# Designing a minibinder against RsfS

Target, the bacterial ribosomal silencing factor RsfS: MKNVKNTLNSKHMLSTISNLLSEHHAINITTIDVKQTTSFTDFMLICEGTSQRHIEALVDELIKSPLITVRNKSQNKCKDDLWMVVDCLDVVVHIMHKDARHHYQLEKLWEPI

Starting binder, 65 residues: SEAERKLEEAMAYAERSYDRAMAKIEELSAKGKLSPEEAKNHEDAAQNMALQLLFQGMPQEMLNQ

This is the structural model for those sequences.
């Protein structure tokens, strides 16, 4: 039960998160399978918001959705950061401004070996 | 207490994220695939990600102090 259900749930959750972000106009949505790279999550989803306000709105949509499990919803900080992380258990979501995304190159950091 | 347990879990979770990212940075550096500036940027990214995960997992009463 646990292993098969968890695998199907993480892929379903990834699709649900991706669809929600796309619906709210997130840009350049990329997913990375990290199951062979680390054990703390299954996927990383990286996308762009066009401004700090748009990034915050995308985070709020993830947190408020009844379809998405967010590990710690109590963290509600208004930030000057152009990069917000949302921990959705089997999917860790990175919502970044274009400049932060180019600067940090998270895809290279988390790519499979 | 519950708050202490949650703090310990948040710290452990953030540390796993940080340690894994640093291991990757060290690997890429050893292979000559990162300049010193790129390595620093990735270290900053690993730290920022770990801090965000830590603060999200901390008990609210500890954040209000």
């Amino acid at each position: 039960m646990k292993n098969v259900k968890n695998t199907l749930n993480s892929k379903h959750m990834l699709s649900t998160i991706s669809n929600l972000l796309s619906e709210h106009h997130a840009i350049n949505i990329t997913t990375i399978d990290v199951k062979q790279t680390t054990s703390f999550t299954d996927f990383m989803l990286i996308c762009e918001g066009t401004s700090q306000r748009h990034i915050e709105a995308l985070v709020d949509e993830l947190i408020k959705s009844p379809l998405i499990t967010v590990r710690n919803k109590s963290q509600n900080k208004c930030k000057d950061d152009l990069w917000m992380v949302v921990d959705c258990l089997d999917v860790v979501v990175h919502i970044m401004h274009k400049d932060a995304r180019h600067h940090y190159q998270l895809e290279k950091l988390w790519e499979p070996i | 207490s519950e708050a202490e347990r949650k703090l310990e879990e948040a710290m452990a979770y953030a540390e796993r994220s940080y340690d894994r990212a640093m291991a990757k940075i060290e690997e890429l550096s050893a292979k000559g695939k990162l300049s010193p500036e790129e390595a620093k940027n990735h270290e900053d990214a690993a730290q920022n990600m770990a801090l965000q995960l830590l603060f999200q997992g901390m008990p609210q009463e500890m954040l209000n102090q």

The binder meets RsfS with two helices. Helix 1 runs past the target loop containing T37 and F40 and on toward L109, W110 and I113. Helix 2 lies across the target strand carrying W83 and V85 and touches H103 and Y104.

Every structure and every change in binding described here is computed, not measured. Each trial makes substitutions in the parent sequence, meaning the best design so far, and is compared with it.

## Trial 1: Q56M

The model says Q56M weakens the interface with the target. In helix 2, the glutamine hydrogen-bonds to the backbone of target V85, while its own backbone bonds to target N72. Methionine loses these bonds and rests against target V85, V86 and D87, which apparently does not compensate. The parent sequence stays.

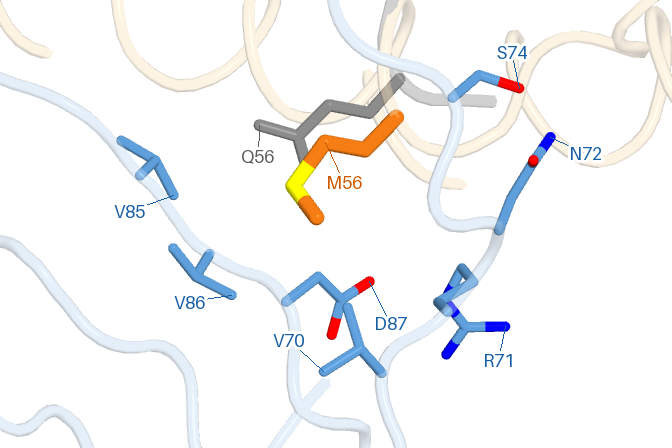
Q56M near target N72, V85, V86 and D87, with the old side chain in gray, the new one in orange and target residues in blue. The close-ups each come from a single predicted structure, whose polar contacts are dashed; the text counts only contacts that most of the models share.

## Trial 2: Y13F and R16K

The Y13F/R16K variant is predicted to bind the target more avidly than the parent sequence. Both positions are in helix 1. Phenylalanine gives up the tyrosine's hydrogen bond to target D87, keeps its packing on F40, R71 and D87, and adds V92. Lysine lies against target F40, which the arginine only grazed. Better nonpolar contact may explain the gain, though neither substitution is tested alone. Both are carried forward.

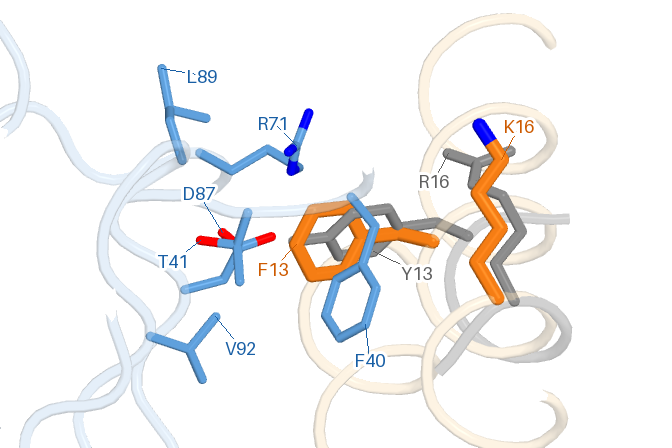
Y13F and R16K with target F40, R71, D87 and V92.

## Trial 3: M49A and Q56M

The computed result for M49A with Q56M is much weaker binding. M49 reaches from helix 2 to target F40, M44, W83, H94 and W110, whereas alanine touches only W83. M56 again lacks the glutamine's hydrogen bonds. Emptying a largely hydrophobic pocket plausibly adds to the damage, but Q56M is already unfavorable alone, so the blame cannot be divided cleanly. Neither is kept.

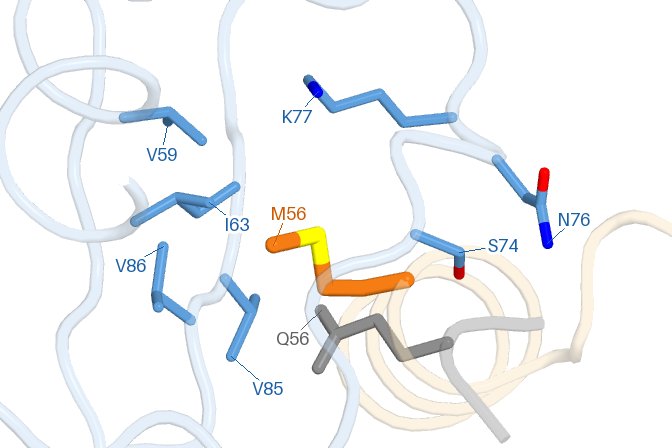
Q56M, from the M49A/Q56M variant, with target I63, V85 and V86.

## Trial 4: K24R and Q56M

Set against the parent sequence, the K24R/Q56M variant is predicted to be an equivalent binder. In helix 1, arginine keeps the lysine's bond to the target E111 backbone, adds one to the L109 backbone, and reaches T37 and W110. M56 trades hydrogen bonds for packing on target I63, V70 and V86. Given trial 1, the arginine may be offsetting a cost at position 56. The parent sequence is unchanged.

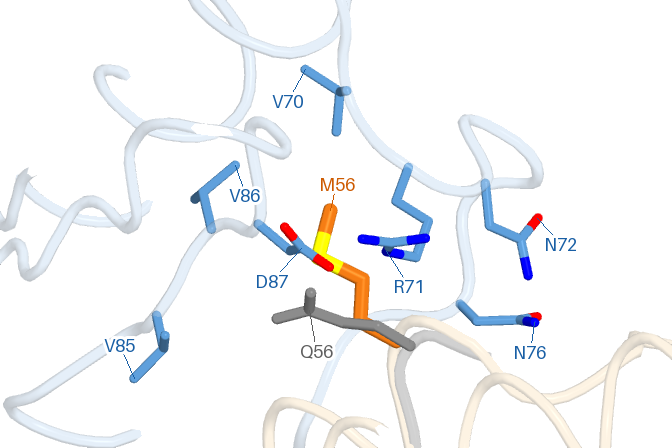
Q56M, from the K24R/Q56M variant, with target V70, N72, V85 and V86.

## Trial 5: R20Y and K24R

When you put R20Y and K24R into the binder, predicted affinity rises. Tyrosine, in helix 1, loses the arginine's bond to the target T37 backbone but keeps its packing on T37, T38 and W110. It also contacts F40 and hydrogen-bonds to S39. R24 again bonds to the target backbone at L109 and E111. A ring tipped with a hydroxyl seems suited to this mix of aromatic and polar neighbors, although the credit belongs to the pair. Both join the parent sequence.

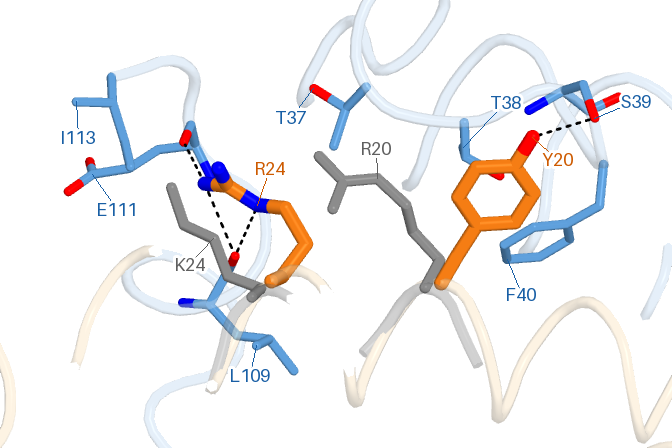
R20Y and K24R with target T37, S39, F40, L109 and E111.

## Trial 6: L53M

The model says L53M leaves the interface about as strong as before. Like leucine, methionine at this helix 2 position packs against target V85 and D87, and it also reaches V92. Either hydrophobic side chain appears adequate, and L53 stays.

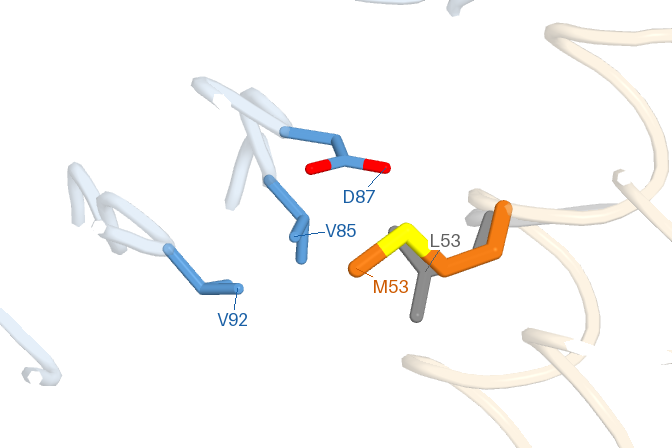
L53M with target V85, D87 and V92.

## Trial 7: S17D and E27T

The S17D/E27T variant is predicted to bind less avidly than the parent sequence. In helix 1, aspartate touches target F40 as serine did, while threonine retains little of the glutamate's contact with target I113. Binder Y20 also loses F40, and binder L53 loses V85 and D87. A charge beside an aromatic ring may be unwelcome, but either substitution could be responsible. Both are dropped.

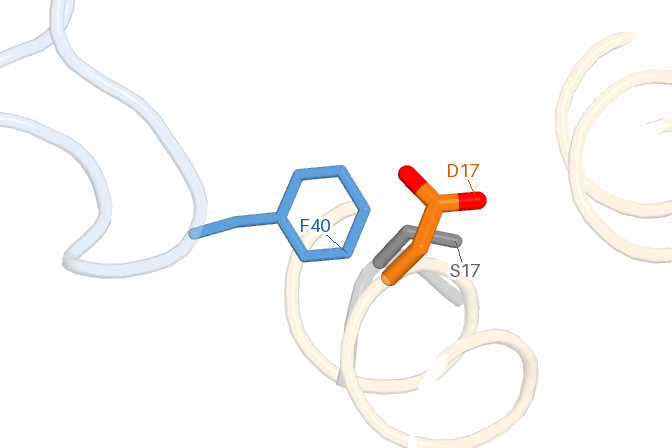
S17D beside target F40.

## Trial 8: R24T and A45M

R24T with A45M is computed to give much weaker binding. No reliable bound arrangement emerges, so there are no new contacts to inspect. In the parent sequence, R24 bonds to the target backbone, and A45, in helix 2, sits against target W83 and Y104. Threonine is probably too short for those bonds, and methionine may be too large for the alanine's space. Neither is kept.

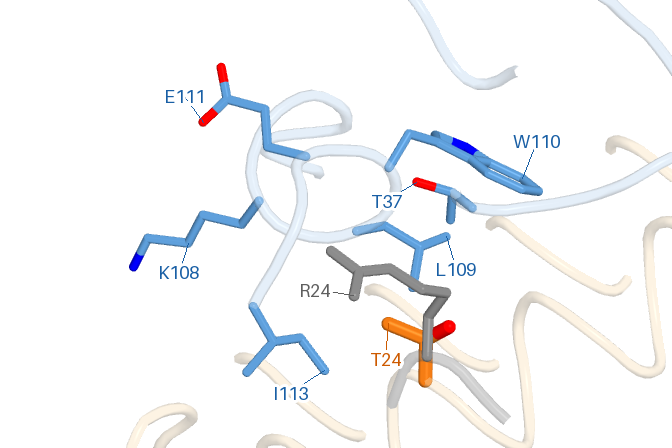
R24T with target T37, L109, W110 and E111.

## Trial 9: S17E and Y20K

The S17E/Y20K variant is predicted to be a far weaker binder than the parent sequence. Glutamate hardly reaches target F40. Lysine keeps contact with target T38 and W110 but loses the tyrosine's packing on T37, S39 and F40 and its bonding to S39. Both substitutions loosen the hold on F40, a plausible shared cause. S17 and Y20 remain.

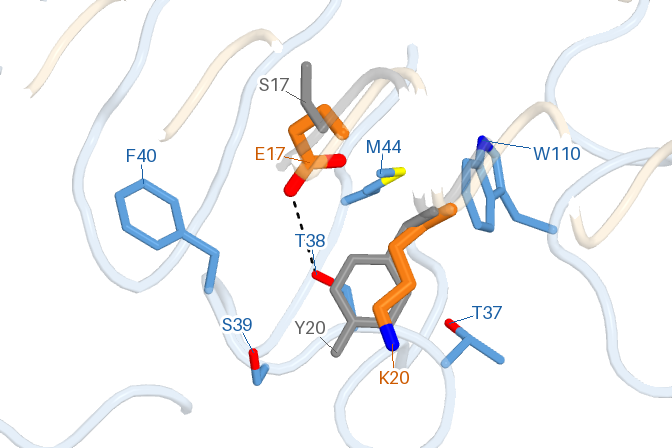
S17E and Y20K with target T38, S39, F40 and W110.

## Trial 10: E38D and A45S

With E38D and A45S in the binder, predicted affinity holds. In helix 2, the shorter aspartate loses the glutamate's salt bridge to target K108, while serine packs on target W83 and Y104 as alanine does. This suggests that the bridge is dispensable and that another small residue fits at 45. The parent sequence stays.

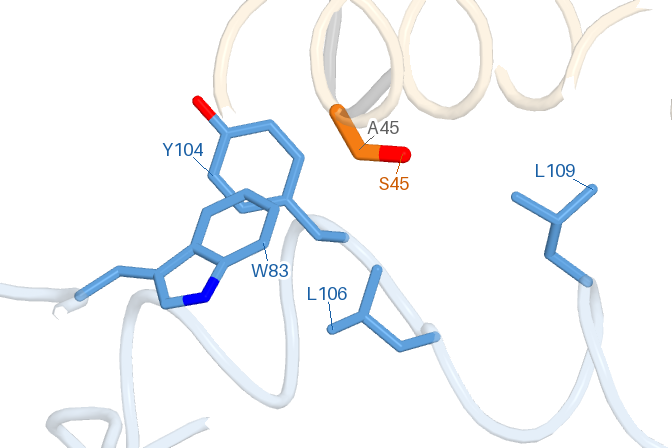
A45S with target W83 and Y104.

## Trial 11: Q52F

The model says Q52F greatly weakens the interface. From helix 2, the glutamine hydrogen-bonds to the target backbone at W83 and V85. Phenylalanine packs on target C78, W83 and V85 but cannot make those bonds, and binder Y20 also loses its hold on target S39. Exposed backbone along a strand needs polar partners, which probably explains why a ring is a poor replacement. Q52 is retained.

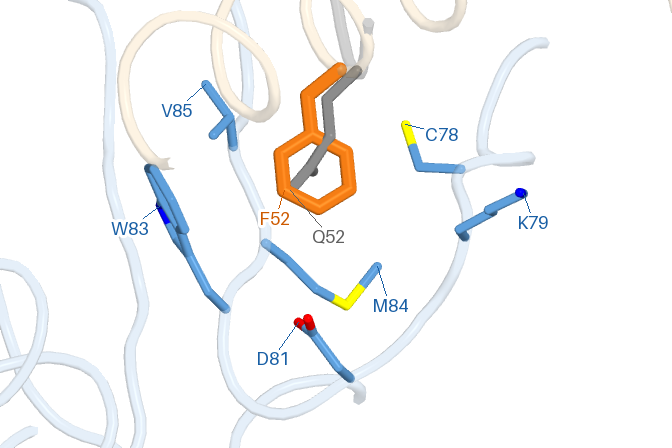
Q52F with target C78, W83, M84 and V85.

## Trial 12: I25V and E38Y

The I25V/E38Y variant is expected to bind less avidly than the parent sequence. Valine in helix 1, like isoleucine, only brushes target L109. Tyrosine exchanges the salt bridge to target K108 for packing on Q105, and binder Y20 shifts away from target S39. Since trial 10 loses the same bridge without an evident net cost, the contacts do not clearly explain this decline. Neither is kept.

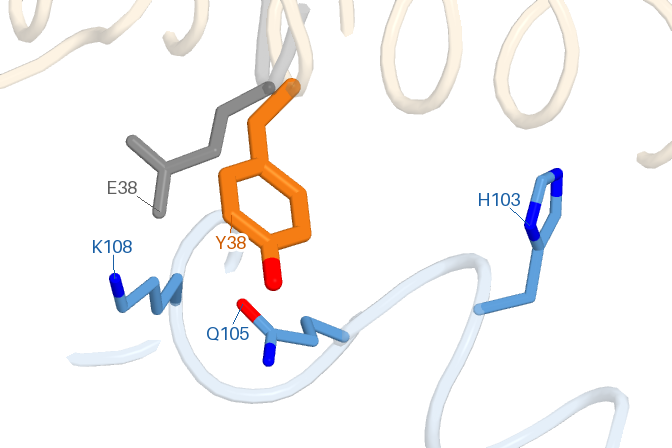
E38Y with target H103, Q105 and K108.

## Trial 13: Q52E

Q52E is computed to give much weaker binding. Glutamate packs on target C78 and V85 but makes none of the glutamine's backbone bonds, and binder N41 loses target H103. The two side chains are nearly the same shape, yet only glutamine has an amide that can donate hydrogen bonds to backbone carbonyls. Together with Q52F, this points to hydrogen bonding as the requirement. Q52 stays.

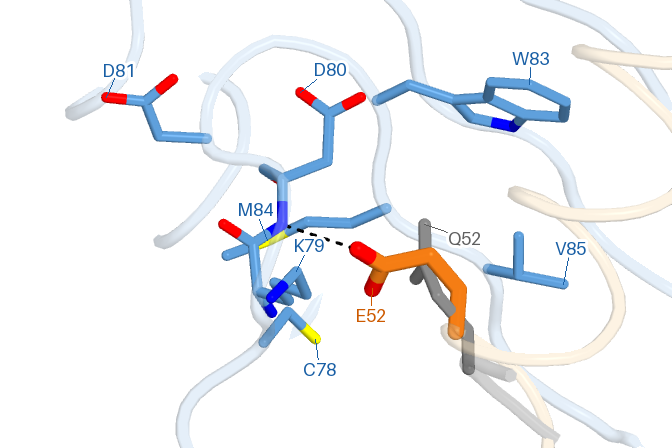
Q52E with target C78, W83, M84 and V85.

## Trial 14: L28I and Q52N

Against the parent sequence, the L28I/Q52N variant is modelled as a weaker binder. Isoleucine in helix 1 keeps contact with target I113 and adds L109. Asparagine preserves the bond to the target W83 backbone but loses the one to V85, and binder Y20 loses some contacts. A shorter amide doing part of the job would fit the other results at 52, though L28I may contribute. Both are dropped.

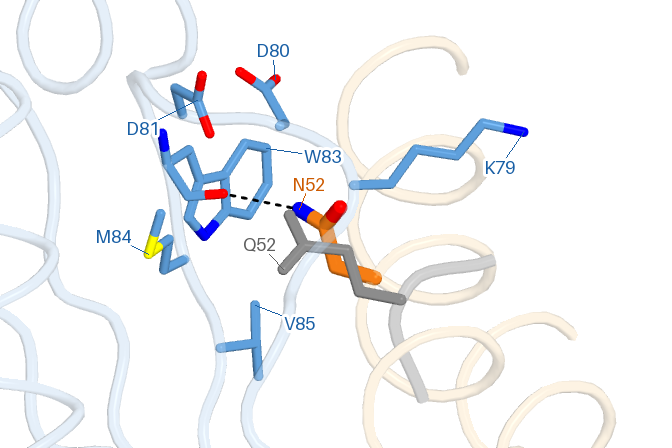
Q52N with target W83, M84 and V85.

## Trial 15: S17T and Q60S

When you introduce S17T and Q60S, predicted affinity falls. Threonine touches target F40 as serine does, and loop position 60 has no lasting target contact with either residue. Binder N41 loses its bond to the target H103 backbone, but that also happens in the neutral trial 10. The contacts leave this result unexplained, and the parent sequence stays.

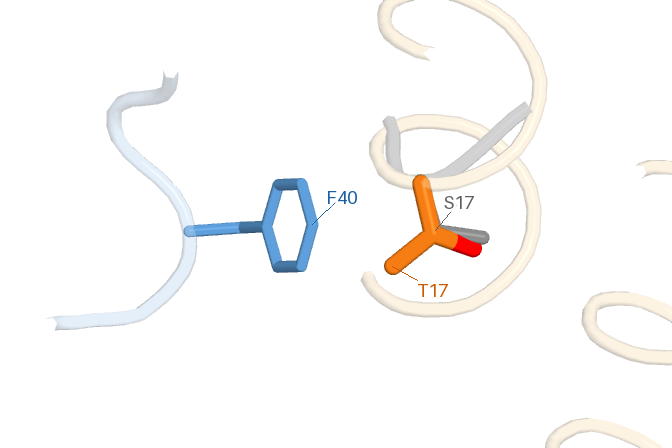
S17T beside target F40.

## Trial 16: A45K and N48R

The model says A45K with N48R greatly weakens the interface, and it finds no dependable bound arrangement. In the parent sequence, both helix 2 positions lie against target W83, with A45 also touching Y104. Long, charged side chains may not fit here. Trials 8 and 10 also fit a size limit at 45, though none of these isolates that position. Neither substitution is kept.

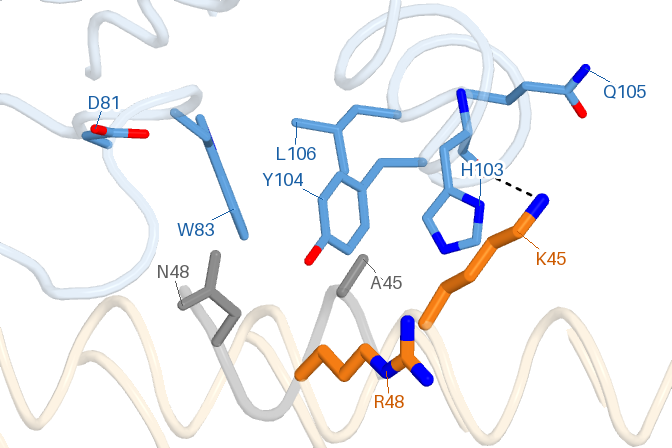
A45K and N48R with target W83, H103 and Y104.

## Trial 17: R24I

The R24I variant is expected to bind about as well as the parent sequence. Isoleucine gives up the arginine's bonds to the target L109 and E111 backbone and packs on L109 and W110. Hydrophobic contact apparently can stand in for those bonds, which makes A45M the stronger suspect in trial 8. R24 stays.

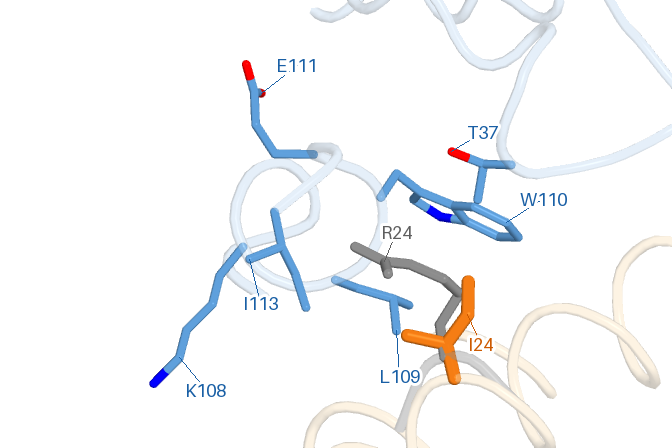
R24I with target L109, W110 and E111.

## Trial 18: A23R

For A23R, the computed outcome is tighter binding. Alanine at this helix 1 position makes no consistent target contact, whereas arginine reaches the target T37 backbone and hydrogen-bonds to it. Binder Y20 shifts too, leaving target S39, bonding to T37 and packing on V34 and M44. The new arginine bond is a likely contributor, since a similar Y20 shift accompanies a decline in trial 12. A23R is carried forward.

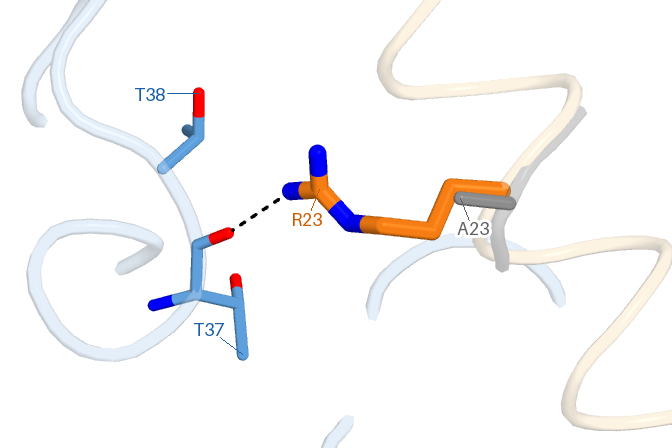
A23R with target T37 and T38.

## The final design

The best design carries Y13F, R16K, R20Y, A23R and K24R, all in helix 1. It is predicted to bind far better than the start, with a confidently modelled interface.

Final sequence: SEAERKLEEAMAFAEKSYDYAMRRIEELSAKGKLSPEEAKNHEDAAQNMALQLLFQGMPQEMLNQ

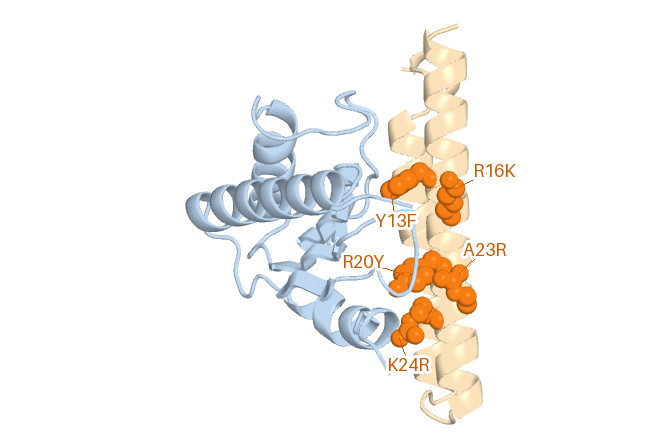
The final complex, with the target in pale blue, the binder in pale orange and side chains that differ from the start as orange spheres.

## What RsfS wants from a binder

On helix 1, the predictions favor aromatic residues around target F40: phenylalanine at 13 and tyrosine at 20, each gained alongside another substitution. They favor arginine at 23, reaching the target T37 backbone. Position 24 accepts arginine or isoleucine near target L109 and W110. Serine is the safest choice at 17, since every paired variant that replaces it fares worse.

On helix 2, the predictions most clearly favor glutamine at 52, bonded to the target backbone at W83 and V85, with another glutamine at 56. They also support a small residue at 45, methionine filling the pocket at 49, and leucine or methionine at 53.

The changes they disfavor are removing the amide at 52 or 56 and, less certainly, adding bulk at 45, shrinking 49, or placing an acidic side chain at 17 against target F40.